Client: A leucine on one of the target's loops lies ringed by aromatic side chains from a helical, 75-residue minibinder. The target is an MBG domain-containing protein from Acinetobacter, possibly a single domain of it.

Target sequence: AGFTATGLVNGETESVLSDVTATVTAKDAGKYNNTVTGVDKNYELSFVDGSLDIAKAKATVTANSISTTYNGKDQTAAGFSATGLVNGETESVLSGVTATVTAKDAGKYTNTATGLDKNYELSFVDGALDIAKAKATVTANSVSTIYNGKDQTAA

Starting binder: SEEDQQEEDDIFDRYTQQLQQIQQRLQEASREGNEEQHRQLKQQMYQLYQQYDQEMDQHFDEMQRRSRERRRRRQ

Predicted complex (target, then binder):
């Protein structure tokens, strides 16, 4: 934000170029020109523009994990948490990031987050949906009967 | 400019859509226990992130170049 000049005479400094401005302001990551503009009564000015380069901040997105038990219905691990967000920003600024996995059967399923953000360079850590088997007891039927000379079955 | 912002948004949206498609396929591969497909899809996802970064960098460089050319033509 500002400028320097060469070719000034008689020990004059940049302050004599009171109508020259060079300022750029931006919030989002990106590359911006710092355009020099202005005129001067006594100098024929040539301008060399500068730049503002705002790099993405780095953040890590971790997909959520759930450990649960088979219940005969679809179950979901959804959502994510983030670290490395700046300026008090929360996960809500990462509106392009999604993470979800849904399953019914017992098993282990990966919850992979994906997404982009214009201001953050994102790294991703997988989560999981872990559905444990439910417990059941199977008891065979018992039959009490009397000899009759034929095959008899318990079922 | 509005045109530059629209181009930026178009790149962002295109890669977001492709990543969402891969995410759906990753979910299916996980449900099927298909570890090889899951690994291949992860590799494709990584390549898309790299391609997005490259394309967006090129867009910003072109945007700067056009801005500087417009200024020189006015001098």
């Amino acid at each position: 934000a500002g400028f320097t000049a060469t070719g000034l005479v008689n020990g004059e400094t940049e302050s004599v170029l009171s109508d020259v401005t060079a300022t750029v302001t931006a919030k989002d990551a990106g590359k911006y020109n710092n355009t020099v503009t202005g005129v001067d009564k006594n100098y024929e000015l040539s301008f060399v523009d500068g730049s503002l380069d705002i790099a993405k901040a780095k953040a890590t997105v971790t997909a959520n994990s759930i450990s649960t038990t088979y219940n005969g219905k679809d179950q979901t691990a959804a959502g994510f948490s983030a670290t490395g967000l700046v300026n008090g920003e929360t996960e809500s600024v990462l509106s392009g990031v999604t993470a979800t996995v849904t399953a019914k059967d017992a098993g282990k399923y990966t919850n992979t987050a994906t997404g982009l953000d214009k201001n953050y360079e994102l790294s991703f850590v997988d989560g999981a949906l872990d559905i444990a088997k439910a417990k059941a007891t199977v008891t065979a039927n018992s039959v009490s009967t009397i000899y009759n000379g034929k095959d008899q079955t318990a079922a | 400019s509005e045109e530059d912002q629209q181009e930026e948004d178009d790149i962002f949206d295109r890669y977001t859509q492709q990543l969402q498609q891969i995410q759906q396929r990753l979910q299916e591969a996980s449900r099927e226990g298909n570890e090889e497909q899951h690994r291949q899809l992860k590799q494709q996802m990584y390549q898309l992130y790299q391609q997005y970064d490259q394309e967006m960098d090129q867009h910003f460089d072109e945007m700067q170049r056009r801005s500087r050319e417009r200024r020189r033509r006015r001098q």

Consultant: That is target Leu116. Every structure here is a computed model of the complex, and every binding outcome is a prediction rather than a measurement. Substitutions are always in the binder, and the residues they contact are the target's. Each round builds on the current lead, the best design so far.

Client: The first round is Tyr15Phe, in the first helix, where the tyrosine grazes target Leu116. Does it compromise recognition of the target?

Consultant: No, predicted recognition is unaffected, and the starting design remains the lead. Phenylalanine brushes Leu116 just as lightly, so the hydroxyl seems dispensable.

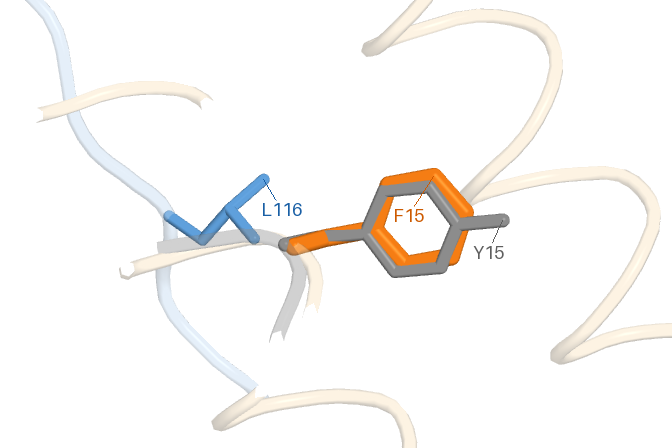
Tyr15Phe beside target Leu116, with the old side chain gray, the new one orange and the target blue. Here and below, any dashes link polar atoms that lie close in one sampled model; a bond that most other predictions lack is treated as absent in the text.

Client: Nearby, binder Phe12 rests against target Leu116, Asp117 and Lys118. State whether Phe12His is favourable or unfavourable for binding.

Consultant: Unfavourable in the prediction, so Phe12 stays. Histidine keeps Leu116 and Lys118 but loses Asp117. A smaller, more polar ring probably covers this loop less well.

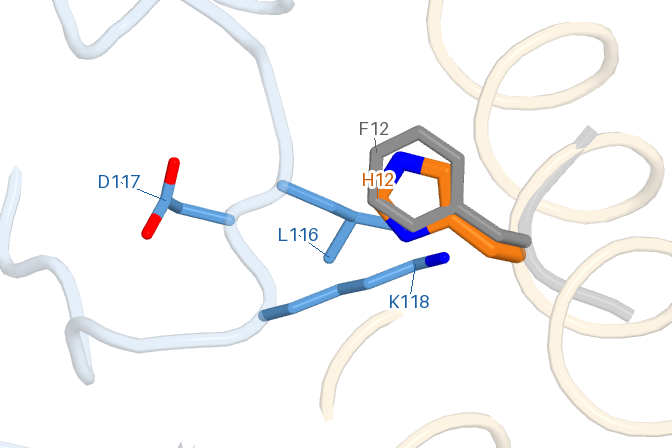
Phe12His with target Leu116, Asp117 and Lys118.

Client: Binder Met45, in the second helix, touches target Thr112. Does Met45Phe lose or gain affinity relative to the current lead?

Consultant: It gains predicted affinity and becomes the current lead. The ring lies against target Thr114, Gly115 and Phe124. Binder His38 gains a hydrogen bond to Thr112 and binder Tyr49 to the Leu122 backbone, while binder Gln23 and Gln27 lose some contacts. The benefit may come from this resettling as much as from the ring's own contacts.

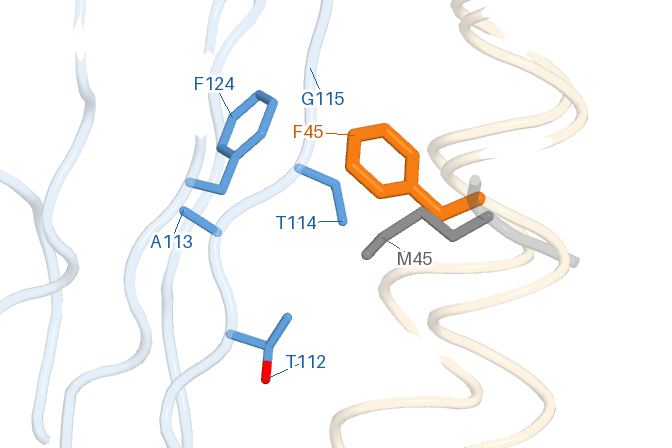
Met45Phe with target Thr112, Thr114, Gly115 and Phe124.

Client: Binder Lys42 touches Thr112 and forms a salt bridge with Asp126. Binder Arg71 pairs with Asp49, touches Phe47 and hydrogen-bonds to the Val36 backbone. Do Lys42Met and Arg71Lys together compromise recognition?

Consultant: No, modelled recognition is unaffected, and neither is kept. Met42 still touches Thr112, while Lys71 pairs with Asp49 and meets Thr35. The lost Asp126 bridge appears expendable in this combination.

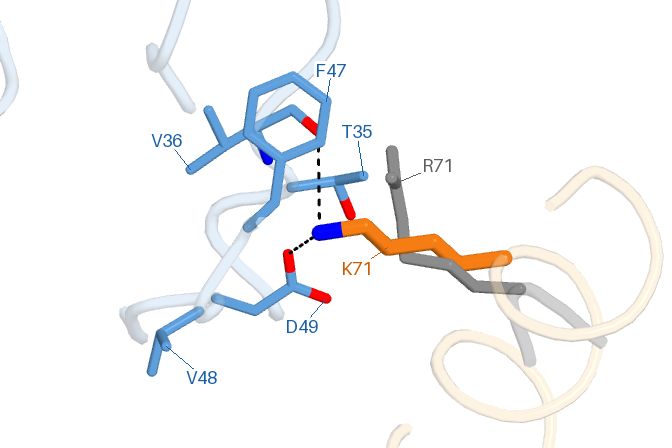
Arg71Lys with target Thr35, Val36, Phe47 and Asp49.

Client: Binder Gln5 only just reaches target Lys118. Is Gln5Asp favourable or unfavourable?

Consultant: Neither; it looks neutral in the model and is dropped. Aspartate makes no lasting contact, probably lying too far from the lysine to exploit its charge.

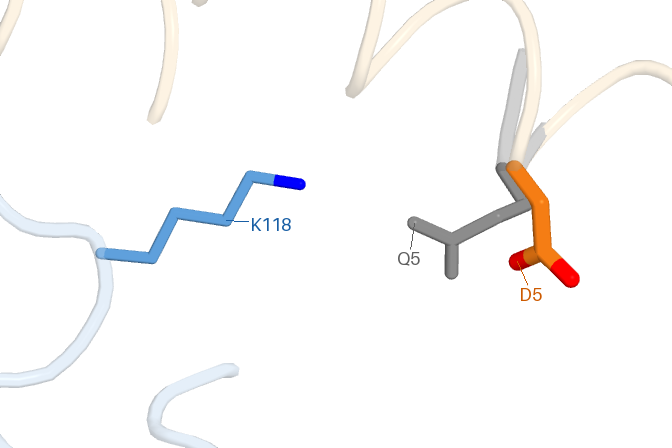
Gln5Asp with target Lys118.

Client: Binder Gln64 lies against target Lys31 and Asn33. Does Gln64Ser lose or gain affinity?

Consultant: Neither gain nor loss is predicted, so the lead stands. Serine merely skims Asn33, which binder Ser67 now touches. The glutamine's contacts were apparently worth little.

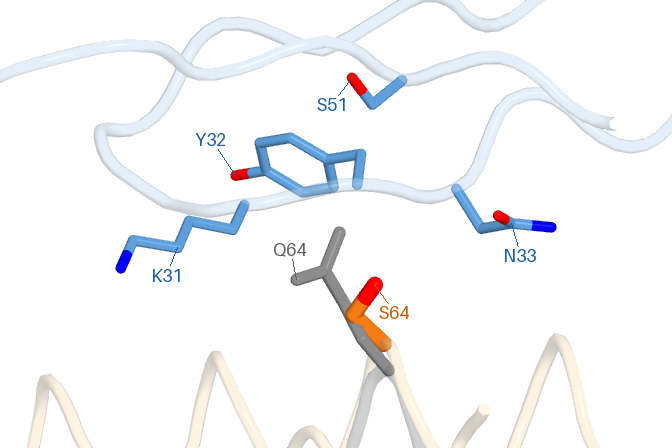
Gln64Ser with target Lys31, Tyr32, Asn33 and Ser51.

Client: Leu19Ala comes with Gln64Arg. The leucine touches target Gly115 and Leu116, and the glutamine Lys31 and Asn33. Does the pair compromise recognition?

Consultant: No, predicted recognition improves, and both join the current lead. Ala19 only grazes Thr114. Arg64 keeps the glutamine's partners, reaches Ser51 and forms a salt bridge with target Asp53, while binder Arg68 gains a hydrogen bond to the Gly50 backbone. A long cation reaching a carboxylate is a plausible explanation, but neither substitution can be credited alone.

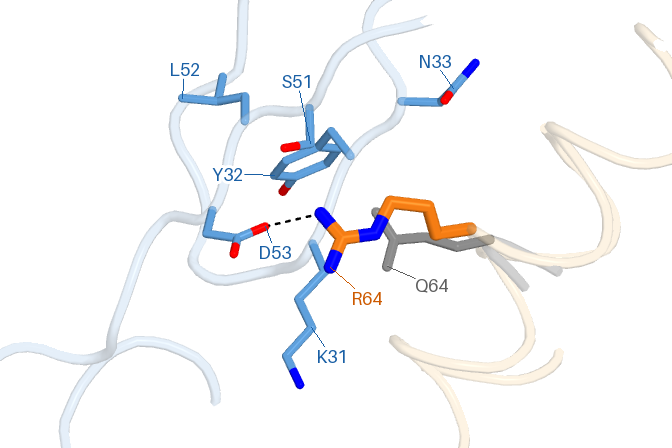
Gln64Arg with target Lys31, Asn33, Ser51 and Asp53.

Client: Binder Glu8 pairs with target Lys118, and binder Phe45 covers Thr114, Gly115 and Phe124. State whether Glu8Ser with Phe45Gly is favourable or unfavourable.

Consultant: Neither; the pair is predicted to be neutral and is not adopted. Ser8 hardly reaches Lys118, and Gly45 has no steady contact. Binder Tyr49 moves its hydrogen bond from the backbone of Leu122 to that of Gly115, which might compensate. Still, the contacts do not really explain why losing the ring costs so little.

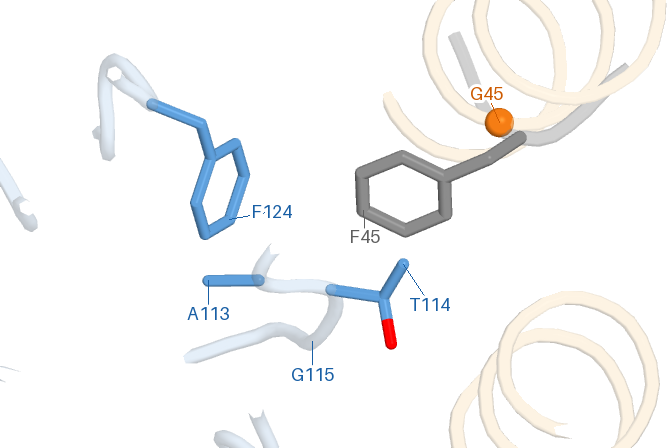
Phe45Gly with target Thr114, Gly115 and Phe124.

Client: Binder Asp57 forms a salt bridge with target Lys31. Tell me whether Asp57Glu loses or gains affinity.

Consultant: Neither, by prediction, so Asp57 stays. Glutamate makes the same bridge, suggesting that the flexible lysine accommodates either length of acid.

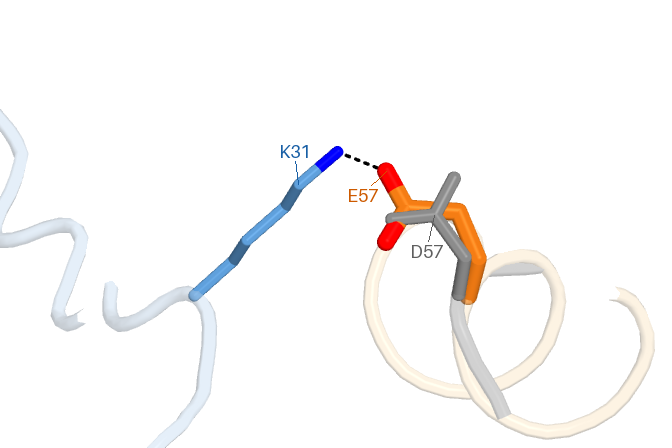
Asp57Glu with target Lys31.

Client: Binder Tyr15 brushes Leu116, while binder Arg71 engages Thr35, Phe47, Asp49 and the Val36 backbone. Do Tyr15His and Arg71His compromise recognition?

Consultant: No, computed recognition is unaffected, and the lead is unchanged. His15 stays marginal to Leu116, and His71 touches and hydrogen-bonds to Thr35 alone. The Asp49 bridge may be worth little near the end of the helix, where water can compete.

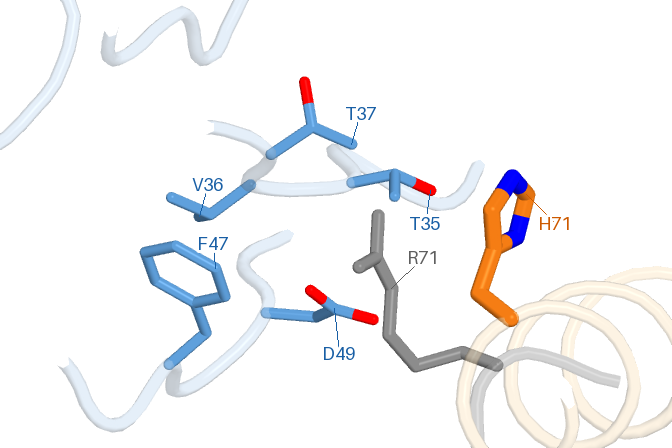
Arg71His with target Thr35, Val36, Phe47 and Asp49.

Client: Binder Gln23 hydrogen-bonds to target Thr114 and the backbones of Thr98 and Thr112. Is Gln23Gly favourable or unfavourable?

Consultant: Neither; the prediction is neutral, and Gln23 stays. Glycine retains only a faint contact with Thr114. Those hydrogen bonds may just repay the cost of taking the polar groups out of water.

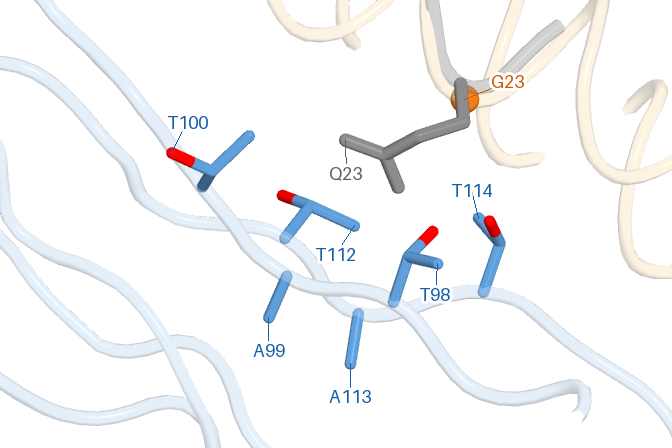
Gln23Gly with target Thr98, Thr112 and Thr114.

Client: Binder Arg64 touches Lys31, Asn33 and Ser51 and pairs with target Asp53. Binder Arg68 hydrogen-bonds to Asn33 and the Gly50 backbone. Does Arg64Glu with Arg68Tyr lose or gain affinity?

Consultant: It loses predicted affinity, so both arginines stay. Glu64 scarcely meets Lys31 and Ser51, Tyr68 finds no stable partner, and binder Asp57 loses its Lys31 bridge. An acid near target Asp53 may be repelled, and tyrosine may be unable to reproduce arginine's hydrogen bonds, but the two effects cannot be separated.

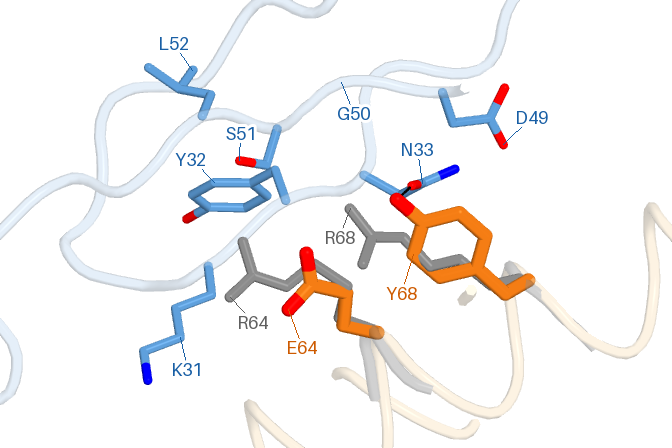
Arg64Glu and Arg68Tyr with target Lys31, Asn33, Gly50 and Ser51.

Client: Binder Arg31 has only glancing contact with target Asp74, Thr102 and Tyr109. Does Arg31Gln compromise recognition?

Consultant: No, recognition is expected to be unaffected, and the lead stands. Glutamine settles against Thr102 and hydrogen-bonds to its backbone, perhaps too peripherally to matter.

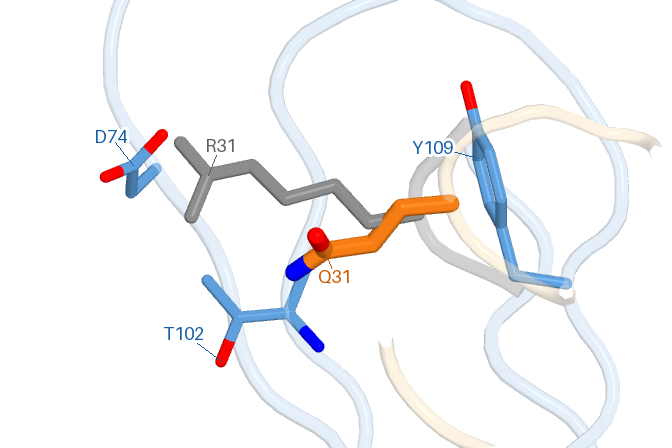
Arg31Gln with target Asp74, Thr102 and Tyr109.

Client: Binder Phe60 lies over target Gly30 and Lys31. State whether Phe60Asn is favourable or unfavourable.

Consultant: Unfavourable in the model, so it is discarded. Asparagine touches Lys31 but not Gly30. Binder Glu8 also loses its Lys118 bridge, and binder Arg68 its Gly50 bond. Glycine leaves the strand's backbone open to cover, and asparagine is probably too short to supply it.

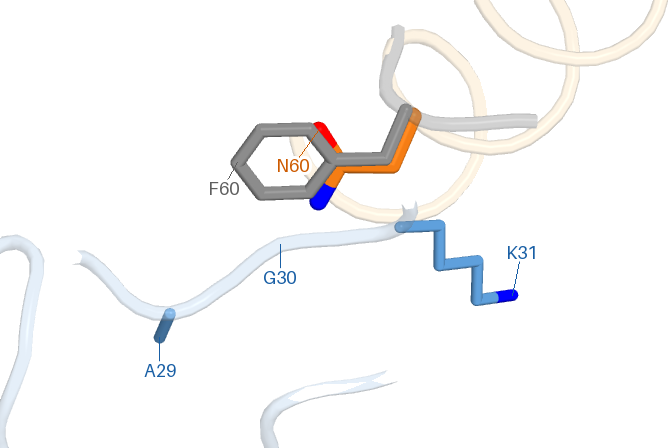
Phe60Asn with target Ala29, Gly30 and Lys31.

Client: Gln23Val comes with Tyr49Ala. The glutamine bonds to target Thr98, Thr112 and Thr114. The tyrosine nestles against Leu116, Leu122 and Phe124 and hydrogen-bonds to the Leu122 backbone. Does this variant lose or gain affinity?

Consultant: It loses a great deal of predicted affinity, and neither is kept. Val23 only skims Thr98 and Thr114, and Ala49 hardly reaches Leu116. Since glycine is tolerated at position 23, uncovering the hydrophobic patch beneath Tyr49 is the likelier cause. However, valine is a poor helix former and could contribute.

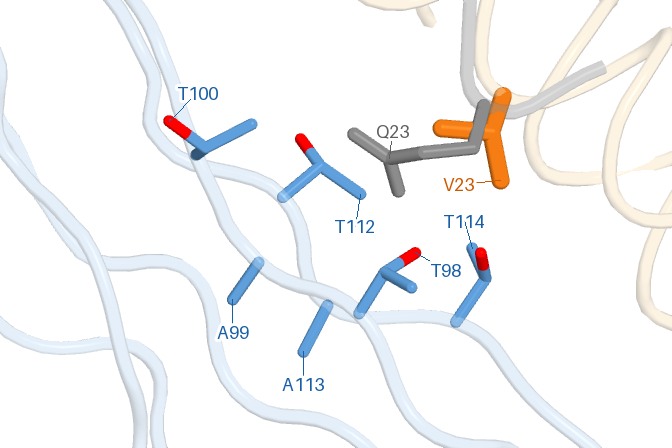
Gln23Val with target Thr98, Thr112 and Thr114.

Client: Binder Phe60 covers Gly30 and Lys31, and binder Arg71 engages Thr35, Val36, Phe47 and Asp49. Do Phe60Gln and Arg71Asn compromise recognition?

Consultant: No, predicted recognition is unaffected, and the lead stays. Asn71 hydrogen-bonds to Thr35, and Gln60 reaches both Gly30 and Lys31, suggesting that reach matters more than aromaticity there. Binder Glu8 again loses its bridge, so that loss alone is unlikely to explain the Phe60Asn result.

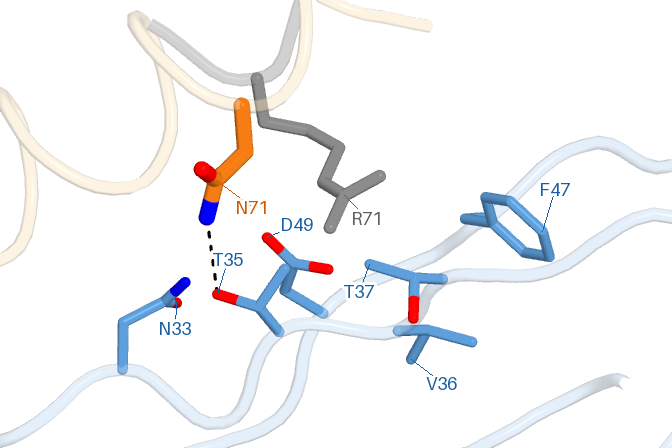
Arg71Asn with target Thr35, Val36, Phe47 and Asp49.

Client: Binder Gln27 leans on target Thr100. Is Gln27Ala favourable or unfavourable?

Consultant: Favourable by prediction, and it enters the current lead. Alanine touches Val101, and the backbone of binder Ala19 gains a hydrogen bond to Thr114. Binder Gln23 trades its Thr98 and Thr114 bonds for contact with Ala99 and a bond to the Thr100 backbone. A small, helix-favouring residue may let the helix sit closer to this strand.

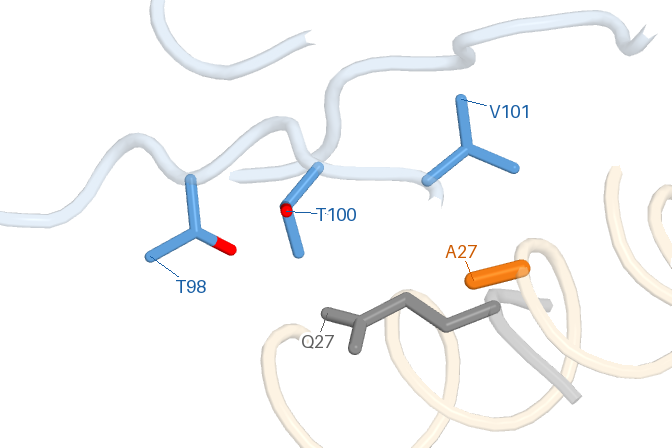
Gln27Ala with target Thr98, Thr100 and Val101.

Client: On this lead, binder Asp57 still pairs with target Lys31. Does Asp57Glu lose or gain affinity here?

Consultant: Neither gain nor loss is computed, and Asp57 remains. The bridge persists, so the extra length again seems immaterial.

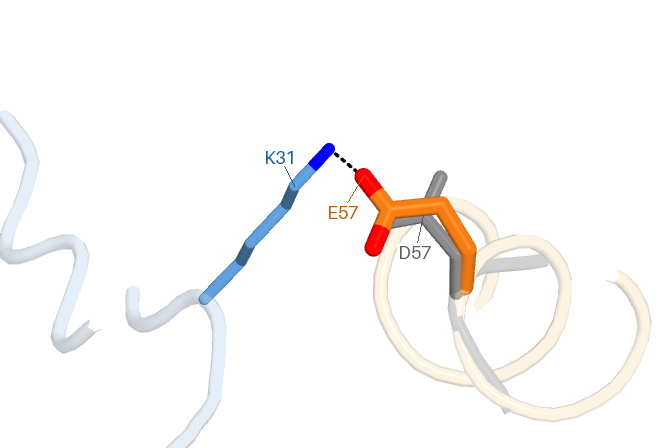
Asp57Glu beside target Lys31.

Client: Does Phe60Tyr, at the ring covering target Gly30 and Lys31, compromise recognition?

Consultant: No, modelled recognition is unaffected, and Phe60 remains. Tyrosine preserves that cover and adds a hydrogen bond to the Ala29 backbone, which probably just replaces one to water.

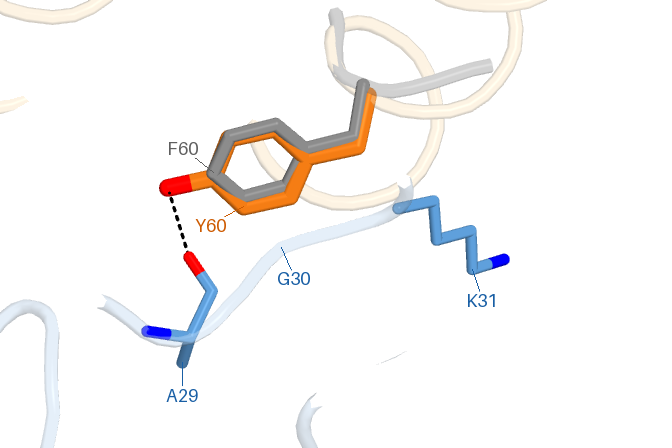
Phe60Tyr with target Ala29, Gly30 and Lys31.

Client: Which design is best overall?

Consultant: The one carrying Leu19Ala, Gln27Ala, Met45Phe and Gln64Arg. It is predicted to bind far better than the starting design, and its interface is modelled with confidence.

Final binder: SEEDQQEEDDIFDRYTQQAQQIQQRLAEASREGNEEQHRQLKQQFYQLYQQYDQEMDQHFDEMRRRSRERRRRRQ

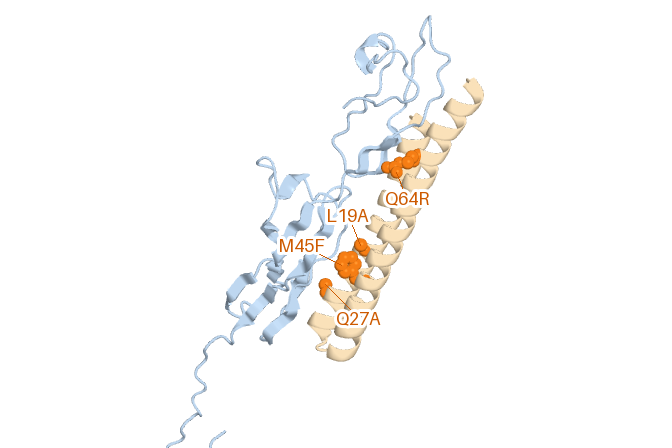
The final complex, with the target pale blue, the binder pale orange and side chains that differ from the start as orange spheres.

Client: What does this target want from a binder?

Consultant: The predictions favour aromatic cover around target Leu116: binder Phe12 on the loop and, most likely, binder Tyr49 against Leu122 and Phe124. They prefer phenylalanine to methionine at binder position 45, although glycine is tolerated in one pairing. Alanine is favoured at 27, facing target Val101, and at 19 is supported only alongside Arg64.

Further along the second helix, they favour a side chain at 60 long enough to cover target Gly30, such as phenylalanine, tyrosine or glutamine. On the evidence of paired substitutions, they also favour arginines at 64 and 68, facing target Asp53 and Asn33. Binder positions 5, 8, 15, 31, 42, 57 and 71 tolerate the changes tried, even some that remove salt bridges.

The predictions argue against histidine at 12, asparagine at 60, glutamate at 64 with tyrosine at 68 and, most strongly, alanine at 49 with valine at 23.